# Substitutions in a minibinder against a DUF4279 protein

The target is a DUF4279 domain-containing protein from Bacillales.

Target sequence: MDQTQVMVYFELYGEDFPLEMVSEQLGITPTESYKKGDIIRKISETENHTRSCSCWQLGTGYQESLDVGELMEQVIGQIRDKASIINELKREFGLQCRFTIVIKMNDGHTPAFYLDIPVIEFANSVKADVDIDLYANPYGEEIK

Starting binder sequence: RRVIENDDVLIIVDIDRNRRRNSVTVRIRIFFLSDDLVSPIDIPIPVYDPRGDLVAIVEIRYN

Computed backbone of the complex, before any changes:
Amino acid sequence: MDQTQVMVYFELYGEDFPLEMVSEQLGITPTESYKKGDIIRKISETENHTRSCSCWQLGTGYQESLDVGELMEQVIGQIRDKASIINELKREFGLQCRFTIVIKMNDGHTPAFYLDIPVIEFANSVKADVDIDLYANPYGEEIK
Amino acid sequence: RRVIENDDVLIIVDIDRNRRRNSVTVRIRIFFLSDDLVSPIDIPIPVYDPRGDLVAIVEIRYN
């Protein structure tokens, strides 16, 4: 069964900051985190592709879903009451935050997407931008 | 690139089309410029593939 896949995550990012302290102060284990300079991939014996910033992420992973709002709620529901803590971390460590929505479309079906007032209010309370990456990949090849 | 801006929001749309794969990638970044979002918005963004066929409409909406 082919279906559009959607992932949503909230992230805090900046130059260099104590990832463990972020987890401790939020009381949340991140789904992914990394430090500036971590190796993503080796390009040659003398050159590596590395992370350009440090990042703390709380996300859903890819889900076969047509309901972006449901995935947004899975993330926001974990941090809705933590805006003050998030803003303190941003101020102390010079961080920025973002909601990222990644959509991999299948068979031209776009998931239901709109930003509800509660979502926008939360994003604004922590001054997060919203970043939507949509890939309309025509897997036009049926059976080969 | 398309830029949509008013007192409340800044929206940046980047569309990249790959003719070899007949695919399209869209990135939309939404920045909130105001503490209060008092005006509703509804901005449809049509997405066309390299052949010119409509493959999606991404609707940015709140009210």
């Amino acid at each position: 069964m082919d279906q559009t896949q959607v992932m949503v995550y909230f992230e805090l990012y900046g130059e260099d900051f104590p990832l463990e302290m972020v987890s401790e102060q939020l009381g949340i284990t991140p789904t992914e985190s990394y430090k500036k300079g971590d190796i993503i991939r080796k390009i040659s014996e003398t050159e590596n592709h590395t992370r350009s910033c440090s990042c703390w992420q709380l996300g859903t992973g890819y889900q076969e879903s047509l309901d972006v709002g449901e995935l947004m709620e899975q993330v926001i529901g974990q941090i809705r009451d933590k805006a003050s803590i998030i803003n303190e971390l941003k101020r102390e460590f010079g961080l920025q935050c973002r909601f990222t929505i990644v959509i991999k479309m299948n068979d031209g079906h776009t998931p239901a997407f709109y930003l509800d007032i509660p979502v926008i209010e939360f994003a604004n309370s922590v001054k997060a931008d919203v970043d939507i990456d949509l890939y309309a990949n025509p897997y036009g090849e049926e059976i080969k | 690139r398309r830029v949509i801006e008013n007192d409340d929001v800044l929206i940046i749309v980047d569309i990249d089309r790959n003719r070899r794969r007949n695919s399209v990638t869209v990135r939309i970044r939404i920045f909130f410029l105001s503490d209060d979002l008092v005006s509703p918005i509804d901005i449809p963004i049509p997405v066309y593939d390299p052949r010119g066929d409509l493959v999606a409409i991404v609707e940015i909406r709140y009210n």

All structures and binding effects described here are computed, and none has been checked by experiment.

## Ile28Glu/Arg61Phe

Q: How does the starting binder respond to Ile28Glu/Arg61Phe?

A: The variant is predicted to bind far more weakly. In the parent, the best design so far, Ile28 forms a backbone hydrogen bond with target Ile132 and packs against it, while Arg61 rests on target Tyr114. The variant has no reliable bound model. A charge beside Ile132 may be costly, but either substitution could be responsible.

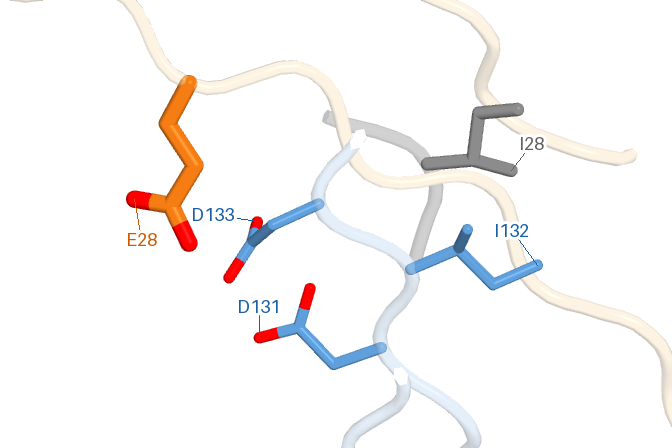
Ile28Glu overlaid on the parent's pose near target Asp131, Ile132 and Asp133, with the old side chain gray, the new one orange and target residues blue. Dashes in these pictures mark polar contacts in a single prediction; a bond that most other predictions lack is treated as absent in the text.

## Ile30Asn/Arg61Ile

Q: What follows from Ile30Asn/Arg61Ile?

A: The pair is strongly disfavored by the calculation. Binder Ile30 pairs its backbone with target Val130 and packs against it; after the change, no placement is convincing. Polar asparagine probably suits that hydrophobic neighbor poorly, although replacing Arg61, which touches target Tyr114, could also matter.

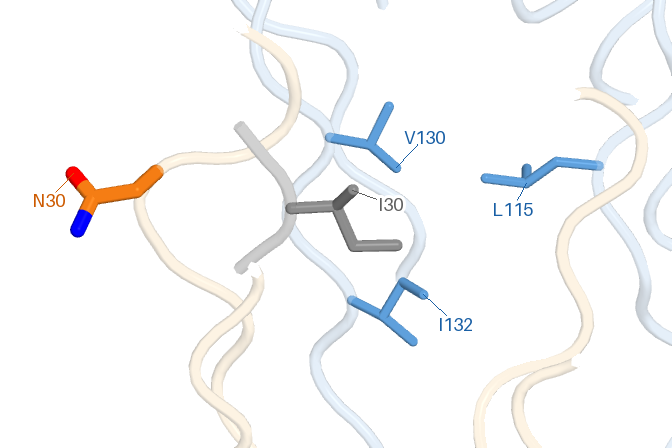
Ile30Asn on the parent's pose, with target Leu115, Val130 and Ile132.

## Ser23Leu

Q: What does Ser23Leu do?

A: It is predicted to be harmless, without improving on the parent. Serine grazes target Ala136 and Asn137, and leucine also brushes Tyr135 and Pro138. Such glancing contacts probably bury too little surface to reward a hydrophobic side chain.

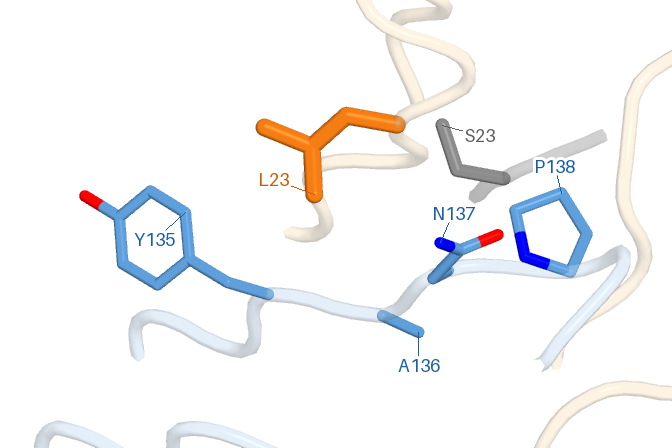
Ser23Leu beside target Tyr135, Ala136, Asn137 and Pro138.

## Val13Ile/Pro44Asn

Q: How does Val13Ile/Pro44Asn compare with the parent?

A: It comes out ahead in the prediction and becomes the new parent. Neither position touches the target consistently, before or after, but binder Phe32 and Leu37 gain packing against target Asn124. The effect may be indirect: replacing proline restores a backbone NH to a strand, and isoleucine could fill out the binder's fold. Their contributions cannot be separated.

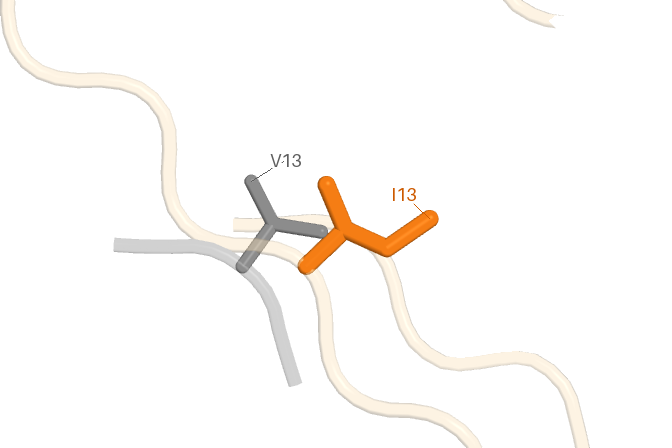
Val13Ile, with no target residue close enough to draw.

## Ser23Thr

Q: What is the effect of Ser23Thr?

A: The substitution is predicted to be tolerated, and the parent stays. Both small hydroxyl side chains lie against target Asn137. Binder Val24 picks up packing on target Ala136, with no evident benefit.

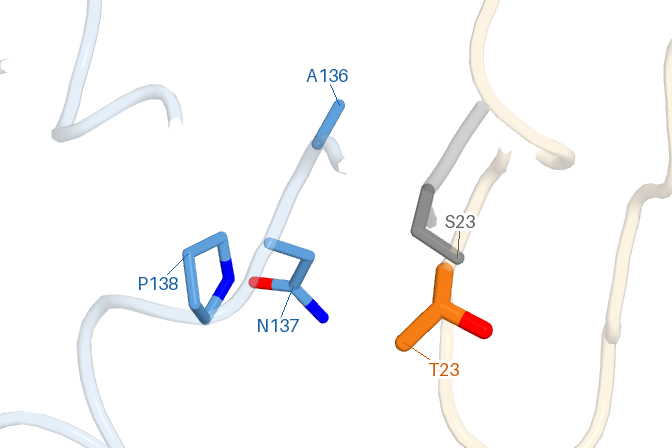
Ser23Thr near target Ala136, Asn137 and Pro138.

## Phe32Arg/Ile60Leu

Q: How does Phe32Arg/Ile60Leu fare?

A: It is predicted to be very damaging. Phe32 nestles among target Ile120, Ala123, Asn124 and Val130, whereas arginine keeps only Asn124. Leu60 makes a new contact with target Leu115, but the binder's pairing strand slips: Asn22 replaces Val24 opposite target Ala136, and Val24 moves to target Leu134. Losing an aromatic anchor is a plausible cause, though Ile60Leu may contribute.

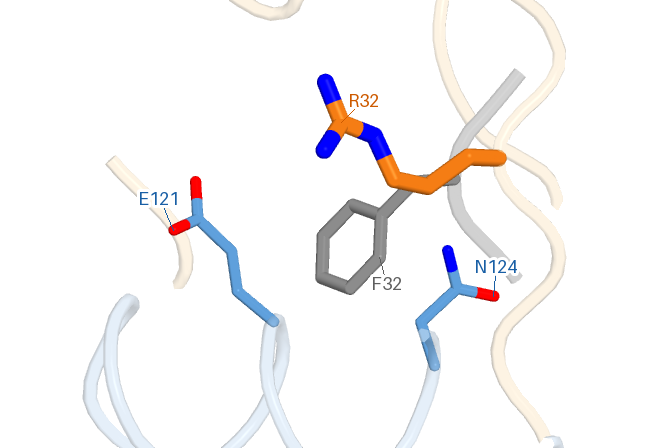
Phe32Arg near target Glu121 and Asn124, with the parent overlaid on the new pose.

## Asp42His

Q: Does Asp42His alter the prediction?

A: It comes out level with the parent and is not kept. Neither residue has a lasting target contact, which may be why removing the charge matters little. Binder Val24 again gains packing on target Ala136.

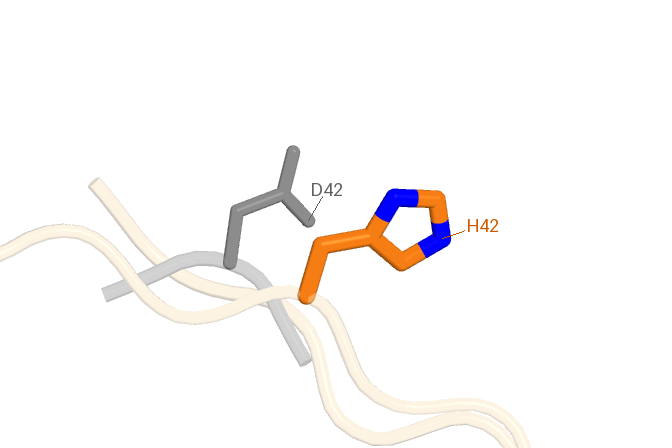
Asp42His, with no target residue within drawing range.

## Asn22His/Ile30Asn

Q: What happens with Asn22His/Ile30Asn?

A: This variant falls far behind in the prediction, with no dependable bound arrangement. The parent's Asn22 has no stable target contact, while its Ile30 lies against target Val130. Ile30Asn has now accompanied two different substitutions with the same result, making it the likelier cause, although it is not tested alone.

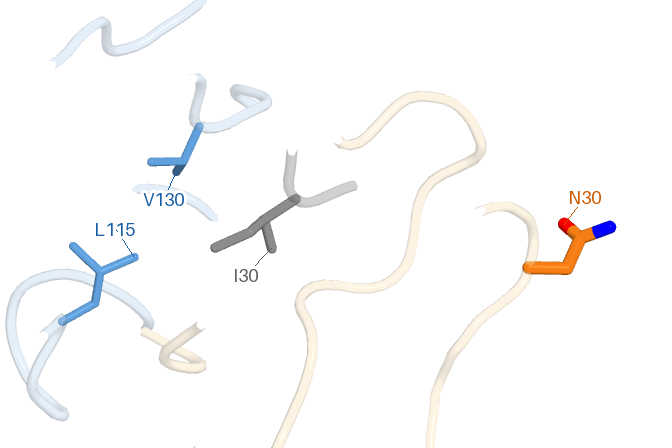
Ile30Asn on the parent's pose, beside target Leu115 and Val130.

## Asp49Arg

Q: What does the charge reversal Asp49Arg bring?

A: The variant is predicted to bind more tightly and takes over as parent. Aspartate has no regular partner in this binder loop, whereas arginine forms a salt bridge with target Asp107.

The binder also repositions. Its Ile41 and Ile43 form backbone hydrogen bonds with target Leu115 and Phe113, respectively, and Ile41 packs on target Ile120. In exchange, Ile30 stops packing on target Val130, and Asp35 and Leu37 release target Asn124. The gain may owe more to this second strand pairing than to the salt bridge.

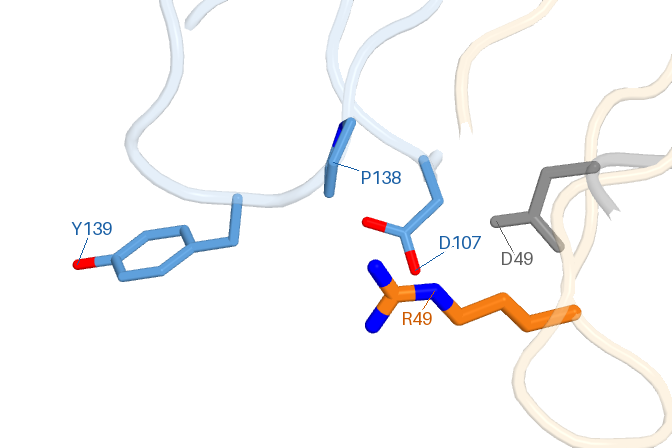
Asp49Arg near target Asp107, Pro138 and Tyr139, with the previous parent overlaid on the new pose.

## Val26Ile/Tyr48Phe

Q: Where does Val26Ile/Tyr48Phe stand?

A: The calculation neither favors nor disfavors it, so the parent remains. Ile26 keeps valine's backbone bond and packing with target Leu134, as suits another branched hydrophobic residue. Binder position 48 has no persistent target contact with either ring.

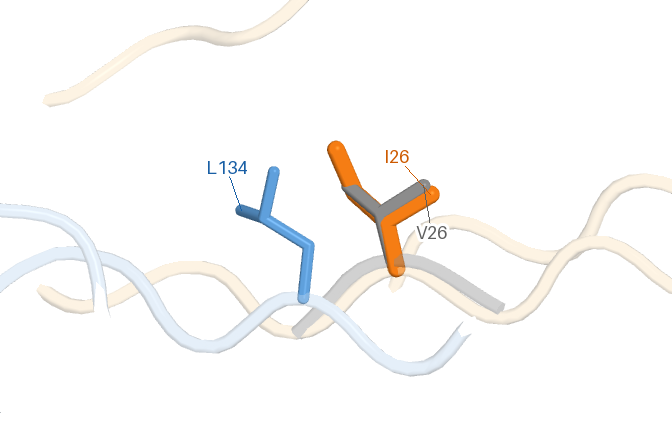
Val26Ile against target Leu134.

## Val26Asn/Val47Asn

Q: And what of Val26Asn/Val47Asn?

A: The combination is predicted to be very harmful. Asn26 still pairs with and touches target Leu134, but position 47 trades target Met105 for Gly108. Binder Arg27 loses its salt bridge to target Asp133, and binder Leu54 leaves target Asn137. Amides probably replace valine poorly against leucine and methionine, though neither substitution can be singled out.

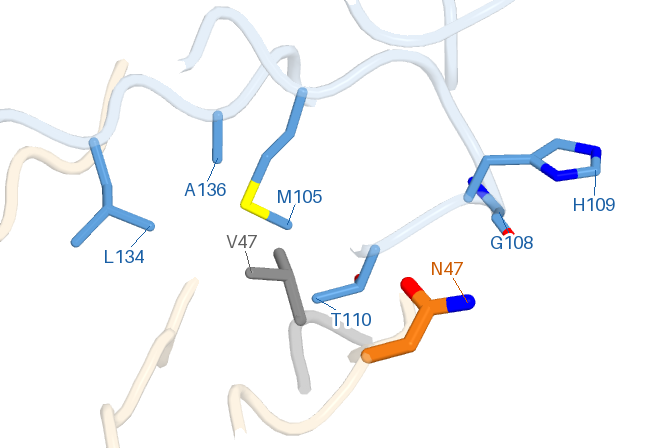
Val47Asn among target residues including Met105, Gly108 and Leu134.

## Arg29Met/Phe32Asp

Q: How is Arg29Met/Phe32Asp received?

A: It is heavily disfavored by the calculation, which finds no trustworthy complex. The parent's Arg29 only skims target Val130 and Asp131, while Phe32 sits against target Ile120, Ala123 and Val130. Variants with either charge at position 32 have now done badly, suggesting a need for hydrophobic bulk, though each carries a second substitution.

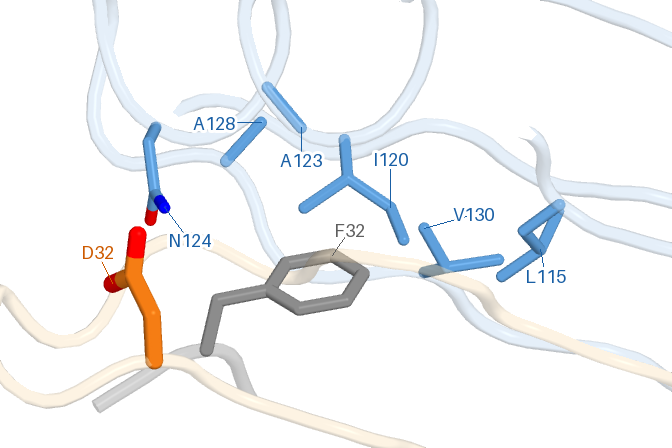
Phe32Asp on the parent's pose, near target Ile120, Ala123, Asn124 and Val130.

## Ser23Thr on the Arg49 parent

Q: What does Ser23Thr do in this background?

A: It is again predicted to be harmless and is not adopted. Threonine meets target Asn137 just as serine does, and its extra methyl group appears to add nothing.

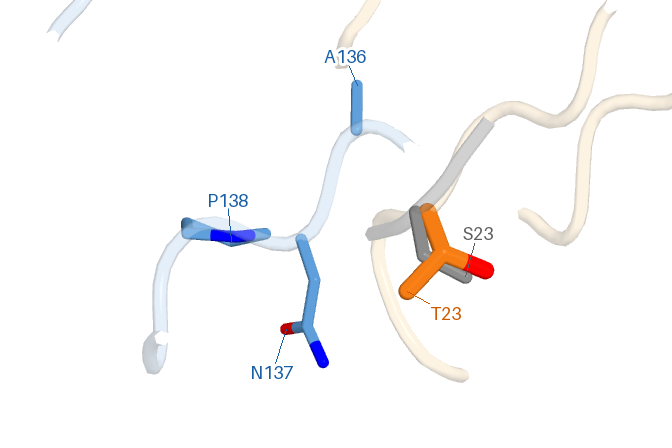
Ser23Thr alongside target Ala136, Asn137 and Pro138.

## Ile28Met

Q: What is the outcome of Ile28Met?

A: The variant is predicted to bind more weakly. Methionine preserves the backbone bond and packing with target Ile132. However, neighboring binder Arg27 loses its salt bridges to target Asp131 and Asp133, along with its closeness to the like-charged target Arg98. Beta-branched isoleucine favors strands and may hold this segment in place better than flexible methionine.

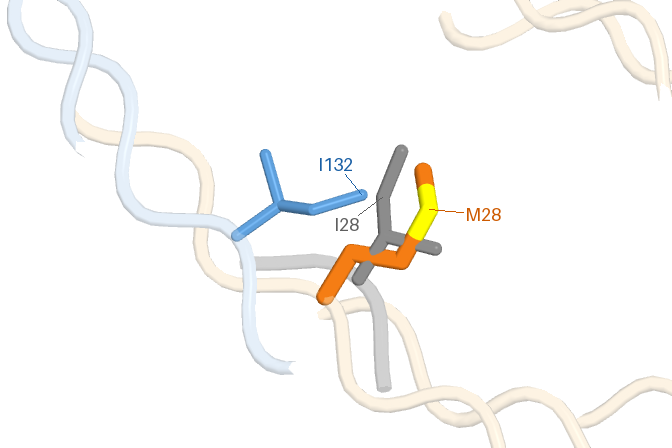
Ile28Met against target Ile132.

## Asp42His on the Arg49 parent

Q: How does Asp42His behave here?

A: It is predicted to be tolerated, leaving the parent unchanged. Binder position 42 now rests on target Tyr114, but aspartate and histidine both make that contact, so it seems to need no particular charge.

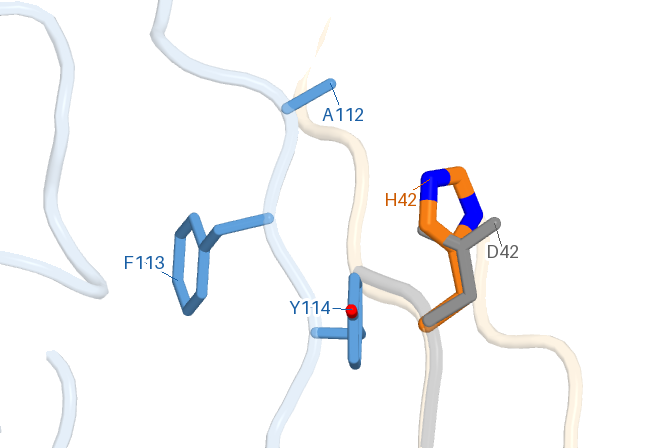
Asp42His near target Ala112, Phe113 and Tyr114.

## Arg49Glu

Q: What comes of Arg49Glu?

A: It comes out about even in the prediction, and Arg49 is retained. Glutamate gives up the salt bridge to target Asp107 and finds no steady replacement. That bridge therefore seems dispensable, and charge alone does not explain the earlier gain over aspartate.

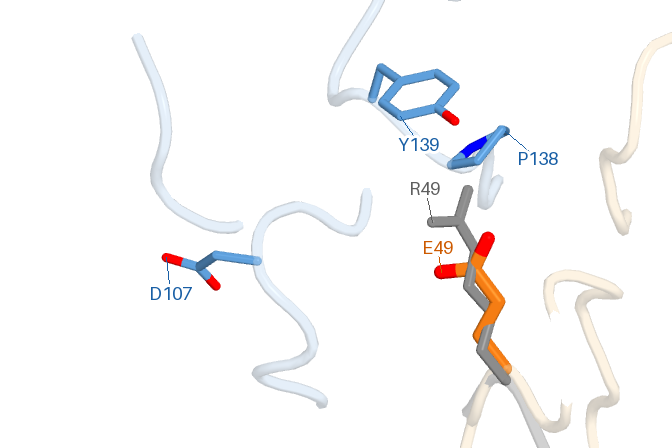
Arg49Glu near target Asp107, Pro138 and Tyr139.

## Arg29Trp/Asn44Ser

Q: How does Arg29Trp/Asn44Ser perform?

A: It lands far behind in the prediction, with no credible binding position. In the parent, Arg29 lightly touches target Val130 and Asp131, and Asn44 packs on target Ala112. These modest contacts do not explain so large a loss, and either substitution could be involved.

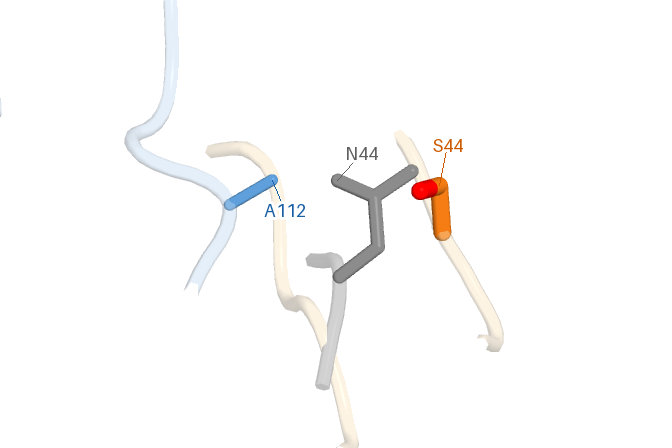
Asn44Ser on the parent's pose, beside target Ala112.

## What the target wants from a binder

The best design carries Val13Ile/Pro44Asn/Asp49Arg. It comes out far ahead of the start in the prediction, with a confidently modeled interface.

Final binder sequence: RRVIENDDVLIIIDIDRNRRRNSVTVRIRIFFLSDDLVSPIDINIPVYRPRGDLVAIVEIRYN

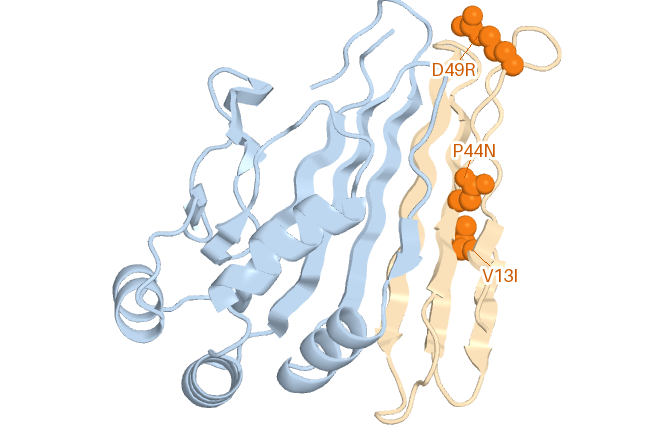
The final complex, with the target pale blue, the binder pale orange and the substituted side chains as orange spheres.

The predictions favor backbone pairing along two target segments. Binder Val24, Val26, Ile28 and Ile30 pair with target Ala136, Leu134, Ile132 and Val130, respectively, while binder Ile41 and Ile43 pair with target Leu115 and Phe113. Branched hydrophobic side chains appear to suit these positions: valine or isoleucine serves at 26, and isoleucine is preferred to methionine at 28.

Around this core, the favored design places Phe32 against target Ile120, Ala123 and Val130, Val47 against target Met105, and positively charged Arg27 by target Asp131 and Asp133. Binder positions 23 and 42 accept the alternatives tried, and 49 accepts arginine or glutamate.

The predictions argue against polar or charged residues at binder positions 26, 28, 30, 32 and 47, and suggest caution in replacing Arg29, although this evidence comes from paired substitutions.